Engineering review: a nanobody against a glutaredoxin domain-containing protein

The target is a glutaredoxin domain-containing protein from Pentapetalae, a large group of flowering plants, and the sequence here may be one domain of a longer protein. Glutaredoxins are small redox proteins that typically work with glutathione. The binder is a nanobody of 125 residues. Every structure and every binding outcome below is computed; nothing has been measured. Residues are numbered sequentially along each chain as shown, so antibody numbering schemes do not apply.

Target: MERISEMVSDNPVVIFSKSSCWVSHSIKSLLYGLGANLTVYDLDLITGGYEIEQALRPLGHSPTVPAVFIGGDFAGGAKEIVTLHVNGSLISKL

Starting binder: QVQLVESGGGVVQTGDSLMLSCTVSGHIRKIDAGGWFRQTPRKQREFVAAIFEIGDAQIYGNSVKGRFTVSRDNAKNMVYLRMNSLKPEDTAVYFCAVEADVYTPSGGVPPENYWGQGTQVTVSS

Predicted starting complex, target first:
Amino acid sequence: MERISEMVSDNPVVIFSKSSCWVSHSIKSLLYGLGANLTVYDLDLITGGYEIEQALRPLGHSPTVPAVFIGGDFAGGAKEIVTLHVNGSLISKL
Amino acid sequence: QVQLVESGGGVVQTGDSLMLSCTVSGHIRKIDAGGWFRQTPRKQREFVAAIFEIGDAQIYGNSVKGRFTVSRDNAKNMVYLRMNSLKPEDTAVYFCAVEADVYTPSGGVPPENYWGQGTQVTVSS
């Protein structure tokens, strides 16, 4: 909990992902293409990644990764980010 | 249970078009997202394109934007990649991927990720 707050507060845009997740790769590509200053945490590759994944589950998105934070606030998982993009709202949040 | 089979690959010339198809078979409830990746022997698998059920939203890798179009046919459980203005740099094994729900007795299962085995595309100079 405290670790996630530090990770997302220190960086403008944060994505929690897994290196094995193809949907996470597509969301990263979208965010990079819109010019986001994106910080990537691959939970399958970092120490404590399992604990972080468990802490993300209560946010209510499915699947748990990817999970995107913008300006320290939870912006959503893949479905929510795609919805923001389709609505034209994603770029204004970056 | 769930199987993805790519088709439509082959050898073409610079400037040609190709259409790849991805057939998804098995006990599928729905496909939430479909995508295409490509790989050469010496590089990591590169993201090419994705299409999401939500809004038919399409996402493209920078190197293919404007030349490739991803699409789907949910009634047939198909995902497609139309590749126009092909270049030698597009030569790769192309893989489709989907995120899909399968039927379960209890429901409530998160979508799963599935990959195809790949189809070769070769673009000659």

The site is mostly helical and largely greasy. On the target, Trp22, Val23, His25, Ser26, Ile27, Ser29 and Leu30 form one stretch, Lys79, Val82, Thr83, His85 and Val86 form another, and loop residues Ser62 and Pro63 lie at the edge. In the starting model, binder residues Ala33, Phe37, Ala97, Asn113 and Trp115 gather around target Trp22, and Asn113 also hydrogen-bonds to it, as does the backbone of Val98. Phe52, Ile54 and Ile59 of CDR2 cover Val23, Val82, Lys79 and Leu30, while Phe47 reaches Ser26 and Ser29. This design is the first reference.

Round 1 combines two binder mutations, Gly35 to Thr in CDR1 and Asn113 to Phe in CDR3. The complex formed by the target and this double mutant is predicted to be much looser than with the reference, which stays in place. Gly35 hardly met target Trp22 before, and Thr35 now presses on it. Phe113 still packs on Trp22 but gives up the hydrogen bond that Asn113 made. Losing that polar contact may contribute, though the pair cannot be separated here.

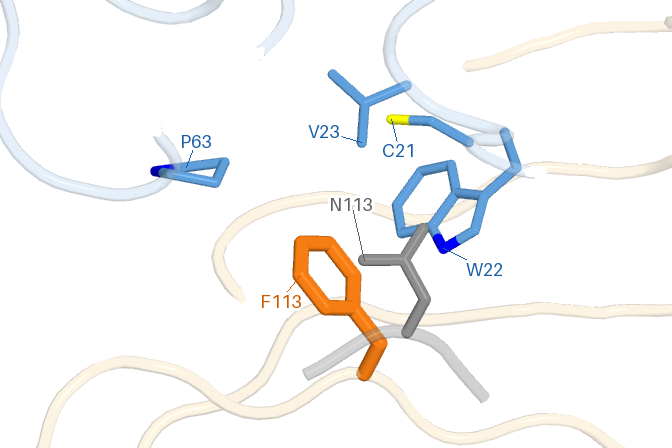
Binder mutation Asn113 to Phe, with the old side chain in gray, the new one in orange and target residues Cys21, Trp22, Val23 and Pro63 in blue. Here and below, any dashes link polar atoms that lie close in one sampled model; the text follows the consensus of the predictions, so the two can differ.

Round 2 pairs Ala57 to Leu in CDR2 with Glu99 to Trp in CDR3. Predicted binding affinity following these mutations turns out higher, and the double mutant becomes the reference. Ala57 only grazed target Val82 and Val86; Leu57 packs on Val82 and His85. Glu99 touched Val23, whereas Trp99 spreads over Trp22, Val23, Pro63, Ala78 and Lys79. More greasy surface on a greasy site is a plausible reason, but the round does not divide the credit.

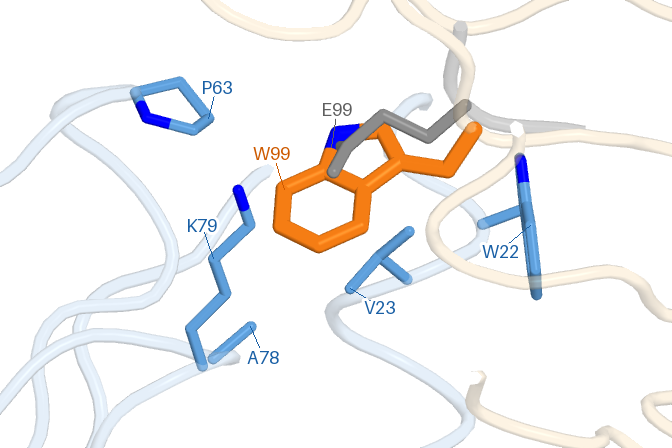
Binder mutation Glu99 to Trp beside target residues Trp22, Val23, Pro63, Ala78 and Lys79.

Round 3 changes Ile54 to Leu in CDR2 and Pro111 to Leu in CDR3. Predicted outcome: loss of affinity, so the reference is kept. Ile54 packed on target Lys79 and Val82; Leu54 shifts to Val82 and Thr83. Pro111 had little contact with Lys79, and Leu111 has no steady contact at all. Nearby, binder Asp32 no longer packs on Lys79, nor Pro110 on Ser62. Since the new side chains are also greasy, the loss probably reflects poorer fit, with neither mutation singled out.

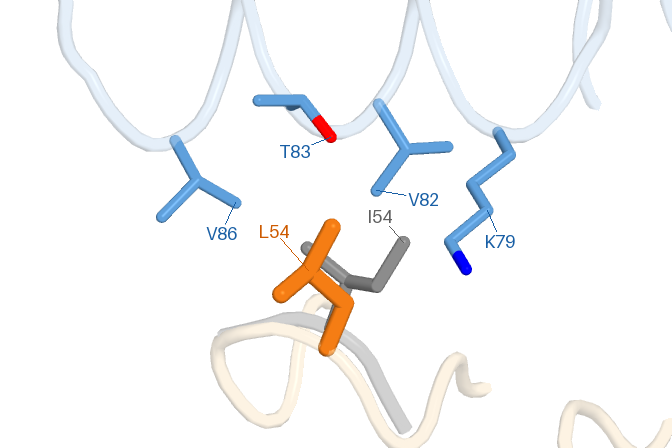
Binder mutation Ile54 to Leu beside target residues Lys79, Val82, Thr83 and Val86.

Round 4 makes one mutation, Asp101 to Glu in CDR3. The predicted affinity of this variant, set against the reference, comes out ahead, and it is carried forward. Asp101 had no steady contact with the target. Glu101 forms a salt bridge with target Lys79, and binder Asn113 also gains packing on Cys21. The charge is the same in both residues, so the longer side chain of glutamate likely makes the difference by reaching the lysine.

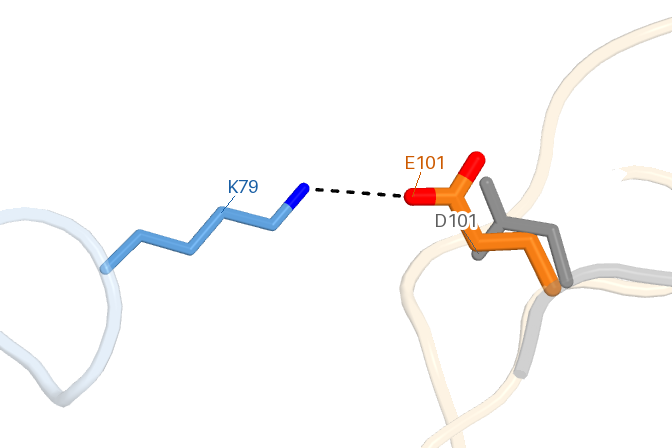
Binder mutation Asp101 to Glu beside target residue Lys79.

Round 5 joins Lys30 to Ser in CDR1 with Trp99 to Glu in CDR3. I'd call the pair a loser for predicted binding, and the reference stays. Lys30 sat close to target Lys79, like charge facing like, and Ser30 removes that without making a steady contact. Glu99 keeps Val23 and Pro63 but gives up Trp22, Ala78 and Lys79. The lost aromatic surface may outweigh any relief from removing the lysine.

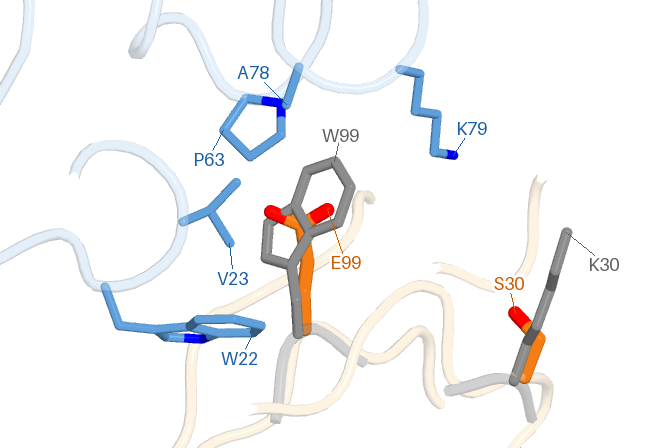
Binder mutations Trp99 to Glu and Lys30 to Ser beside target residues Trp22, Val23, Pro63, Ala78 and Lys79.

Round 6 tests Trp99 to Glu by itself. The predicted effect is unfavorable for binding, and the reference is unchanged. Of the five target residues Trp99 covered, Glu99 packs only on Val23. Binder Pro110 and Pro111 also lose their packing on Ser62 and Pro63. With no partner to share the blame, the drop belongs to this mutation in this background, probably because a small charged side chain replaces a broad aromatic one.

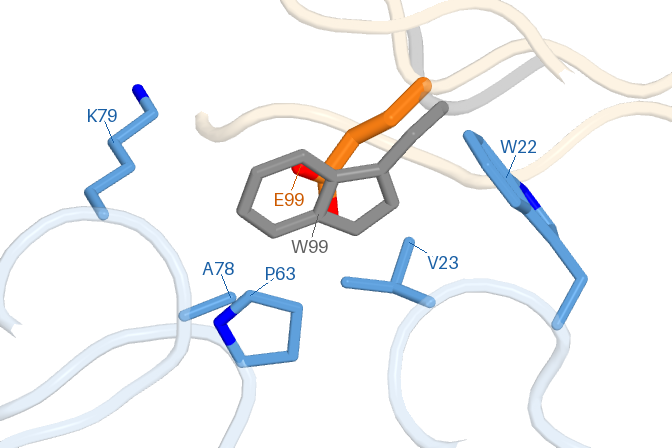
Binder mutation Trp99 to Glu beside target residues Trp22, Val23, Pro63, Ala78 and Lys79.

Round 7 repeats Trp99 to Glu and adds Asn113 to Val, also in CDR3. The modelled complex is likely much looser than with the reference, which holds. Glu99 now only skims Trp22, Val23 and Pro63. Val113 still packs on Trp22 but loses Cys21 and the hydrogen bond to Trp22. The backbone hydrogen bond from Val98 and the salt bridge between Glu101 and target Lys79 disappear too. This is a larger loss than Trp99 to Glu gave alone, which suggests that a greasy residue at 113 does further harm.

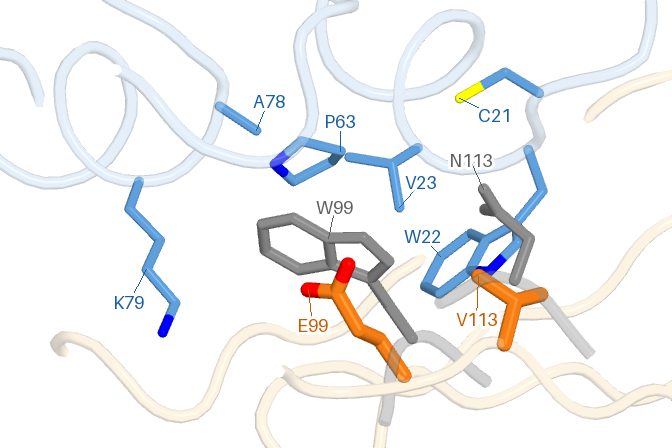
Binder mutations Trp99 to Glu and Asn113 to Val beside target residues Cys21, Trp22, Val23, Pro63, Ala78 and Lys79.

Round 8 pairs Phe52 to Leu in CDR2 with Asn113 to Ser in CDR3. Predicted affinity following the two turns out much lower, and the reference remains. Phe52 packed on target Val23, Ser26 and Val82; Leu52 keeps only Val82. Ser113 barely meets Trp22 and lacks the hydrogen bond. Both replacements are smaller, so lost coverage is the likely theme, but the shares are unknown.

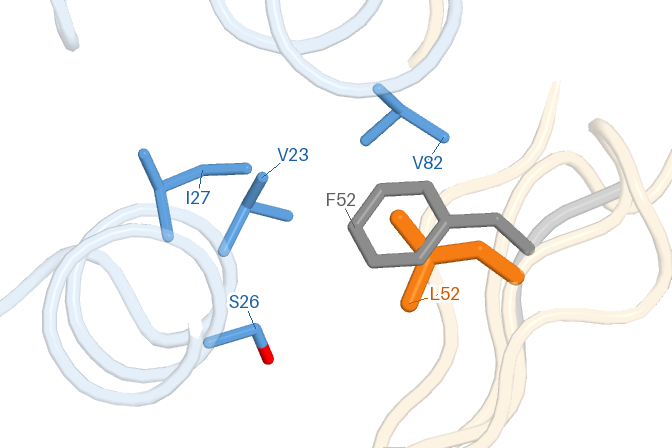
Binder mutation Phe52 to Leu beside target residues Val23, Ser26, Ile27 and Val82.

Round 9 alters two neighbors in CDR2, Ile54 to Thr and Gly55 to Leu. Predicted outcome: a large loss of affinity; the reference is not replaced. Thr54 keeps Val82 but drops the packing of Ile54 on Lys79. Leu55 packs on Val86, which Gly55 hardly touched, and binder Pro111 picks up Lys79. The added contacts do not rescue the design. A smaller, more polar residue at 54 may be part of the reason, though Leu55 could equally be at fault.

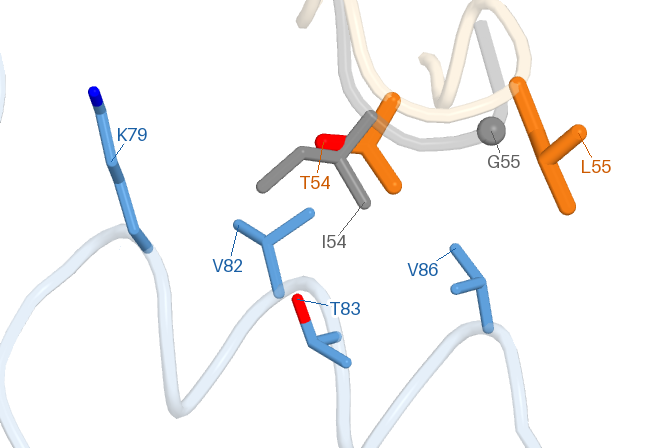
Binder mutations Ile54 to Thr and Gly55 to Leu beside target residues Lys79, Val82, Thr83 and Val86.

Round 10 takes Ala33 to Phe in CDR1 and Tyr114 to Asn in CDR3. The double mutant's predicted affinity, set against the reference, comes out far behind, and nothing is carried forward. Phe33 packs on Val23 as well as the Trp22 that Ala33 already touched, while Asn114 loses the slight contact Tyr114 had with Trp22. Binder Phe52 gives up Val23, and the Val98 backbone hydrogen bond to Trp22 goes. The bulk of Phe33 may displace its neighbors, but the pair is not resolved.

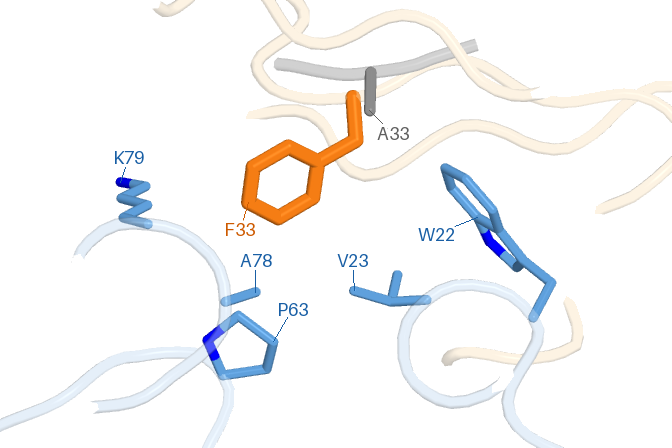
Binder mutation Ala33 to Phe beside target residues Trp22, Val23, Pro63, Ala78 and Lys79.

Round 11 combines Ile59 to Leu in CDR2 with Pro110 to Ala in CDR3. I'd call this pair a loser for predicted binding as well, and the reference stands. Leu59 keeps target Ser26 and Leu30 but not Ser29, and Ala110 loses the packing of Pro110 on Ser62. Contacts from Phe52 to Val23, Pro111 to Pro63 and Asn113 to Cys21 also vanish. Less side-chain coverage is a reasonable explanation, with no way to apportion it.

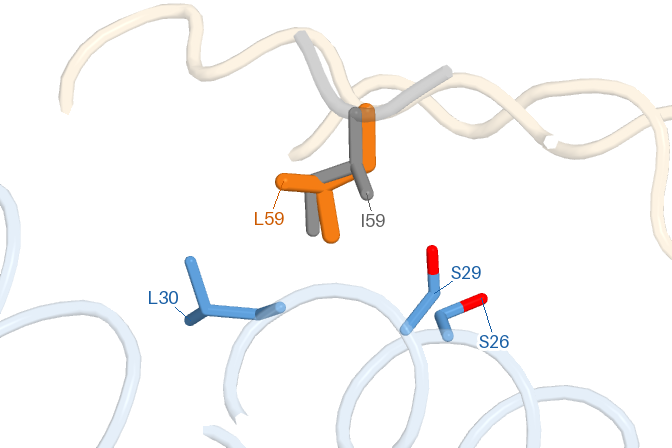
Binder mutation Ile59 to Leu beside target residues Ser26, Ser29 and Leu30.

Round 12 changes Gly35 to Lys in CDR1 and Glu101 to Gly in CDR3. The predicted effect is strongly unfavorable for binding, and the reference stays. Glu101 to Gly removes the side chain that paired with target Lys79, and Gly35 to Lys puts a long charged chain close to Trp22. The model does not settle on a trustworthy placement for this variant, so its new contacts cannot be read, and either mutation could be responsible.

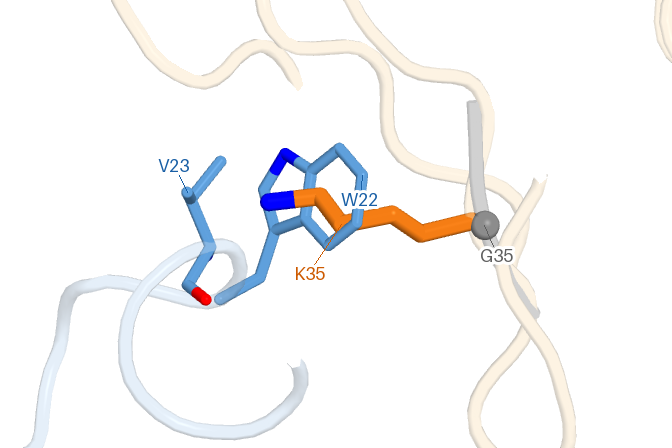
Binder mutation Gly35 to Lys, laid onto the earlier design's pose, beside target residues Trp22 and Val23.

Round 13 makes the single mutation Phe52 to Tyr in CDR2. The modelled complex is likely about as tight as with the reference, which is retained. Tyr52 gains a hydrogen bond to target Ser26 and still packs on Val82, but it loses the packing on Val23, and binder Asn113 lets go of Cys21. The polar gain and the packing losses may roughly cancel.

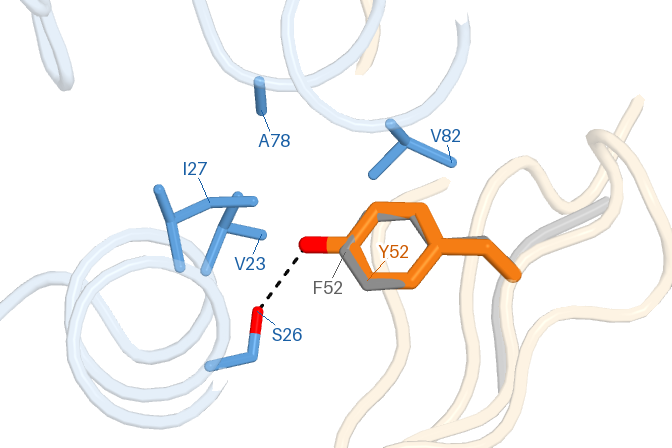
Binder mutation Phe52 to Tyr beside target residues Val23, Ser26, Ile27, Ala78 and Val82.

Round 14 changes Leu57 to Arg in CDR2. Predicted affinity following this mutation turns out much lower, and the reference is kept. Arg57 still packs on target Val82 and His85 but loses Val86, and binder Pro111 and Asn113 lose Pro63 and Cys21. A positive charge set against a largely greasy patch is a likely cost.

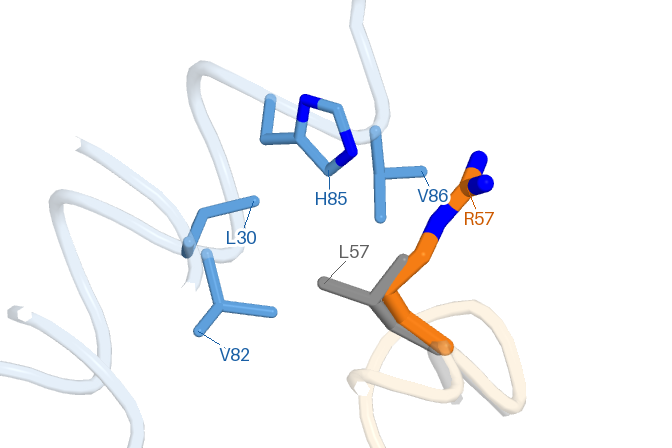
Binder mutation Leu57 to Arg beside target residues Leu30, Val82, His85 and Val86.

Round 15 changes Ala33 to Asp in CDR1. Predicted outcome: a large loss of affinity, with no change of reference. This comes despite a new salt bridge from Asp33 to target Lys79 and continued packing on Trp22. Against that, binder Asp32 loses its packing on Lys79 and the Val98 backbone loses its hydrogen bond to Trp22. Placing a charge beside a tryptophan may cost more than the new pairing returns.

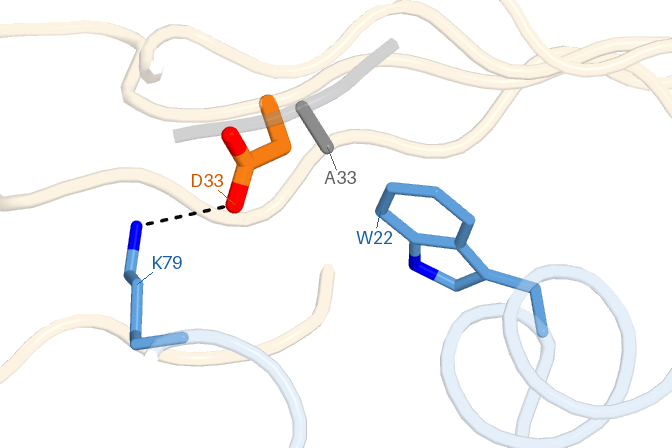
Binder mutation Ala33 to Asp beside target residues Trp22 and Lys79.

Round 16 tests Gly35 to Thr alone. The variant's predicted affinity, set against the reference, comes out far behind, and the reference holds. Thr35 packs on target Trp22 where Gly35 barely did, yet Phe52 loses Val23, Pro110 loses Ser62, and the Val98 backbone hydrogen bond to Trp22 is gone. The extra size probably disturbs the surrounding fit.

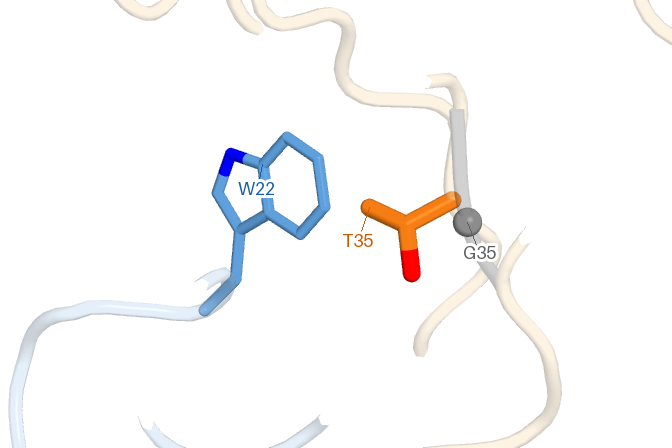
Binder mutation Gly35 to Thr beside target residue Trp22.

Round 17 puts Trp99 to Glu together with Pro110 to Glu, both in CDR3. I'd call the pair a winner for predicted binding, and it becomes the reference. Glu99 keeps Val23 and Pro63 but gives up Trp22, Ala78 and Lys79, and Glu110 only brushes the Ser62 that Pro110 packed on. Binder Lys30 no longer sits close to target Lys79. Trp99 to Glu alone was predicted to hurt, so Glu110 appears to turn the result around in its company. The direct contacts do not explain how.

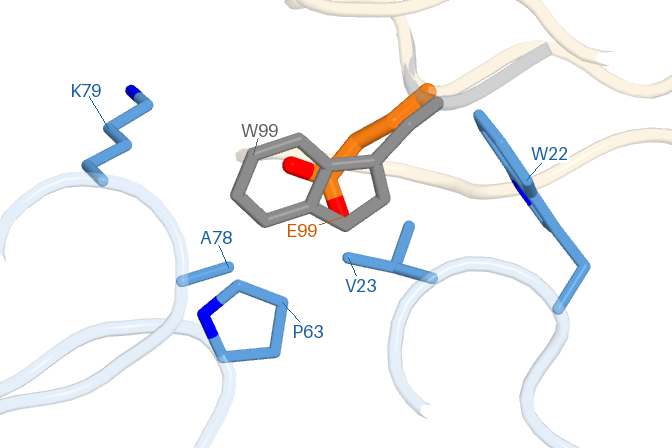
Binder mutation Trp99 to Glu beside target residues Trp22, Val23, Pro63, Ala78 and Lys79.

Round 18 joins Gly35 to Arg in CDR1 with Asn113 to Met in CDR3. The predicted effect is strongly unfavorable for binding, so the reference is unchanged. Asn113 had been packing on and hydrogen-bonding to target Trp22, a bond that methionine's side chain is poorly suited to replace. Arg35 brings both bulk and charge to a tight spot. The model offers no reliable placement for either new residue, so the cause stays open.

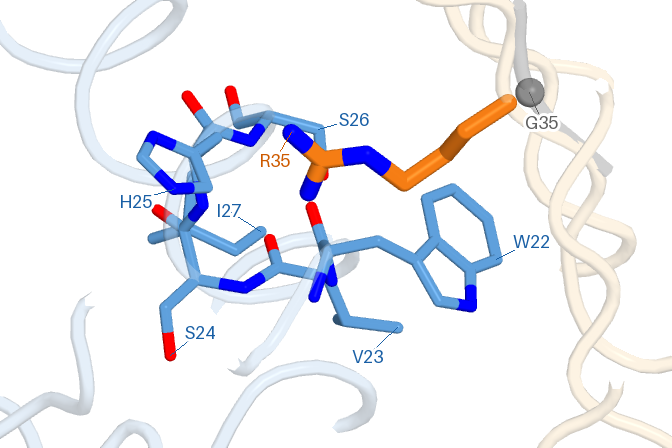
Binder mutation Gly35 to Arg, laid onto the earlier design's pose, beside target residues Trp22, Val23, Ser24, His25, Ser26 and Ile27.

Round 19 returns Leu57 to Ala in CDR2. The modelled complex is likely looser than with the reference, which is kept. Leu57 packed on target Val82 and His85, while Ala57 barely reaches Val82 and Val86. The smaller side chain probably leaves greasy surface uncovered.

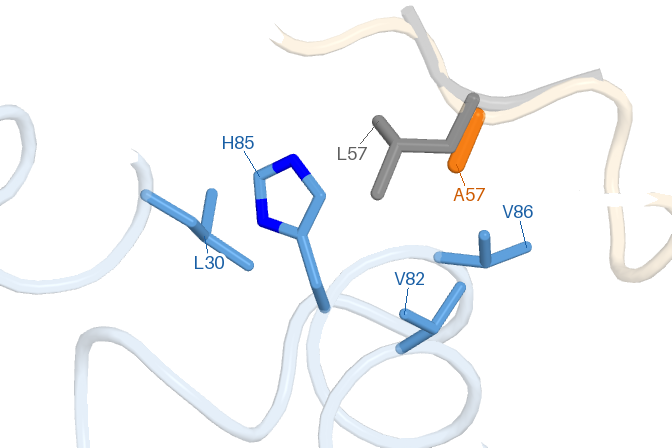
Binder mutation Leu57 to Ala beside target residues Leu30, Val82, His85 and Val86.

The overall best is therefore the reference set in round 17. It differs from the start by Ala57 to Leu, Asp101 to Glu and Pro110 to Glu, with position 99 back to its original glutamate, and it is predicted to bind far better than the starting design.

Best binder: QVQLVESGGGVVQTGDSLMLSCTVSGHIRKIDAGGWFRQTPRKQREFVAAIFEIGDLQIYGNSVKGRFTVSRDNAKNMVYLRMNSLKPEDTAVYFCAVEAEVYTPSGGVEPENYWGQGTQVTVSS

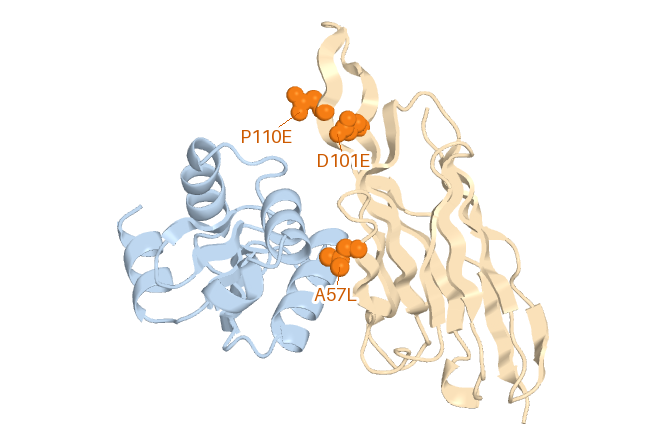
The whole final complex, with the target in pale blue, the binder in pale orange and the side chains that differ from the start as orange spheres.

What the predictions favor against this target is a snug, mostly greasy binder face with a few well-placed polar contacts. Around target Trp22, keep position 35 as glycine: threonine alone was costly, and the lysine and arginine versions, each tested with a partner, fared no better. Keep position 33 small and uncharged, since aspartate failed alone and phenylalanine failed in a pair. Asparagine at 113 both packs on and hydrogen-bonds to Trp22; phenylalanine, valine, serine and methionine all appeared in losing pairs, so the case for asparagine is consistent but never isolated.

On the Val82 side, position 57 wants a medium-sized greasy residue: leucine beats alanine directly, and arginine is much worse. Position 52 wants an aromatic ring, with phenylalanine and tyrosine about equal; leucine lost, but only alongside a change at 113. Isoleucine at 54 and 59 is the safer choice, though its replacements were tested only in pairs.

For target Lys79, glutamate at 101 is the clearest polar gain. An acid elsewhere is no substitute, as Asp33 shows. Position 99 depends on its surroundings: tryptophan is favored over glutamate when 110 is proline, yet glutamate at both positions does better still. Tryptophan at 99 with glutamate at 110 remains untested, and would be a sensible next comparison.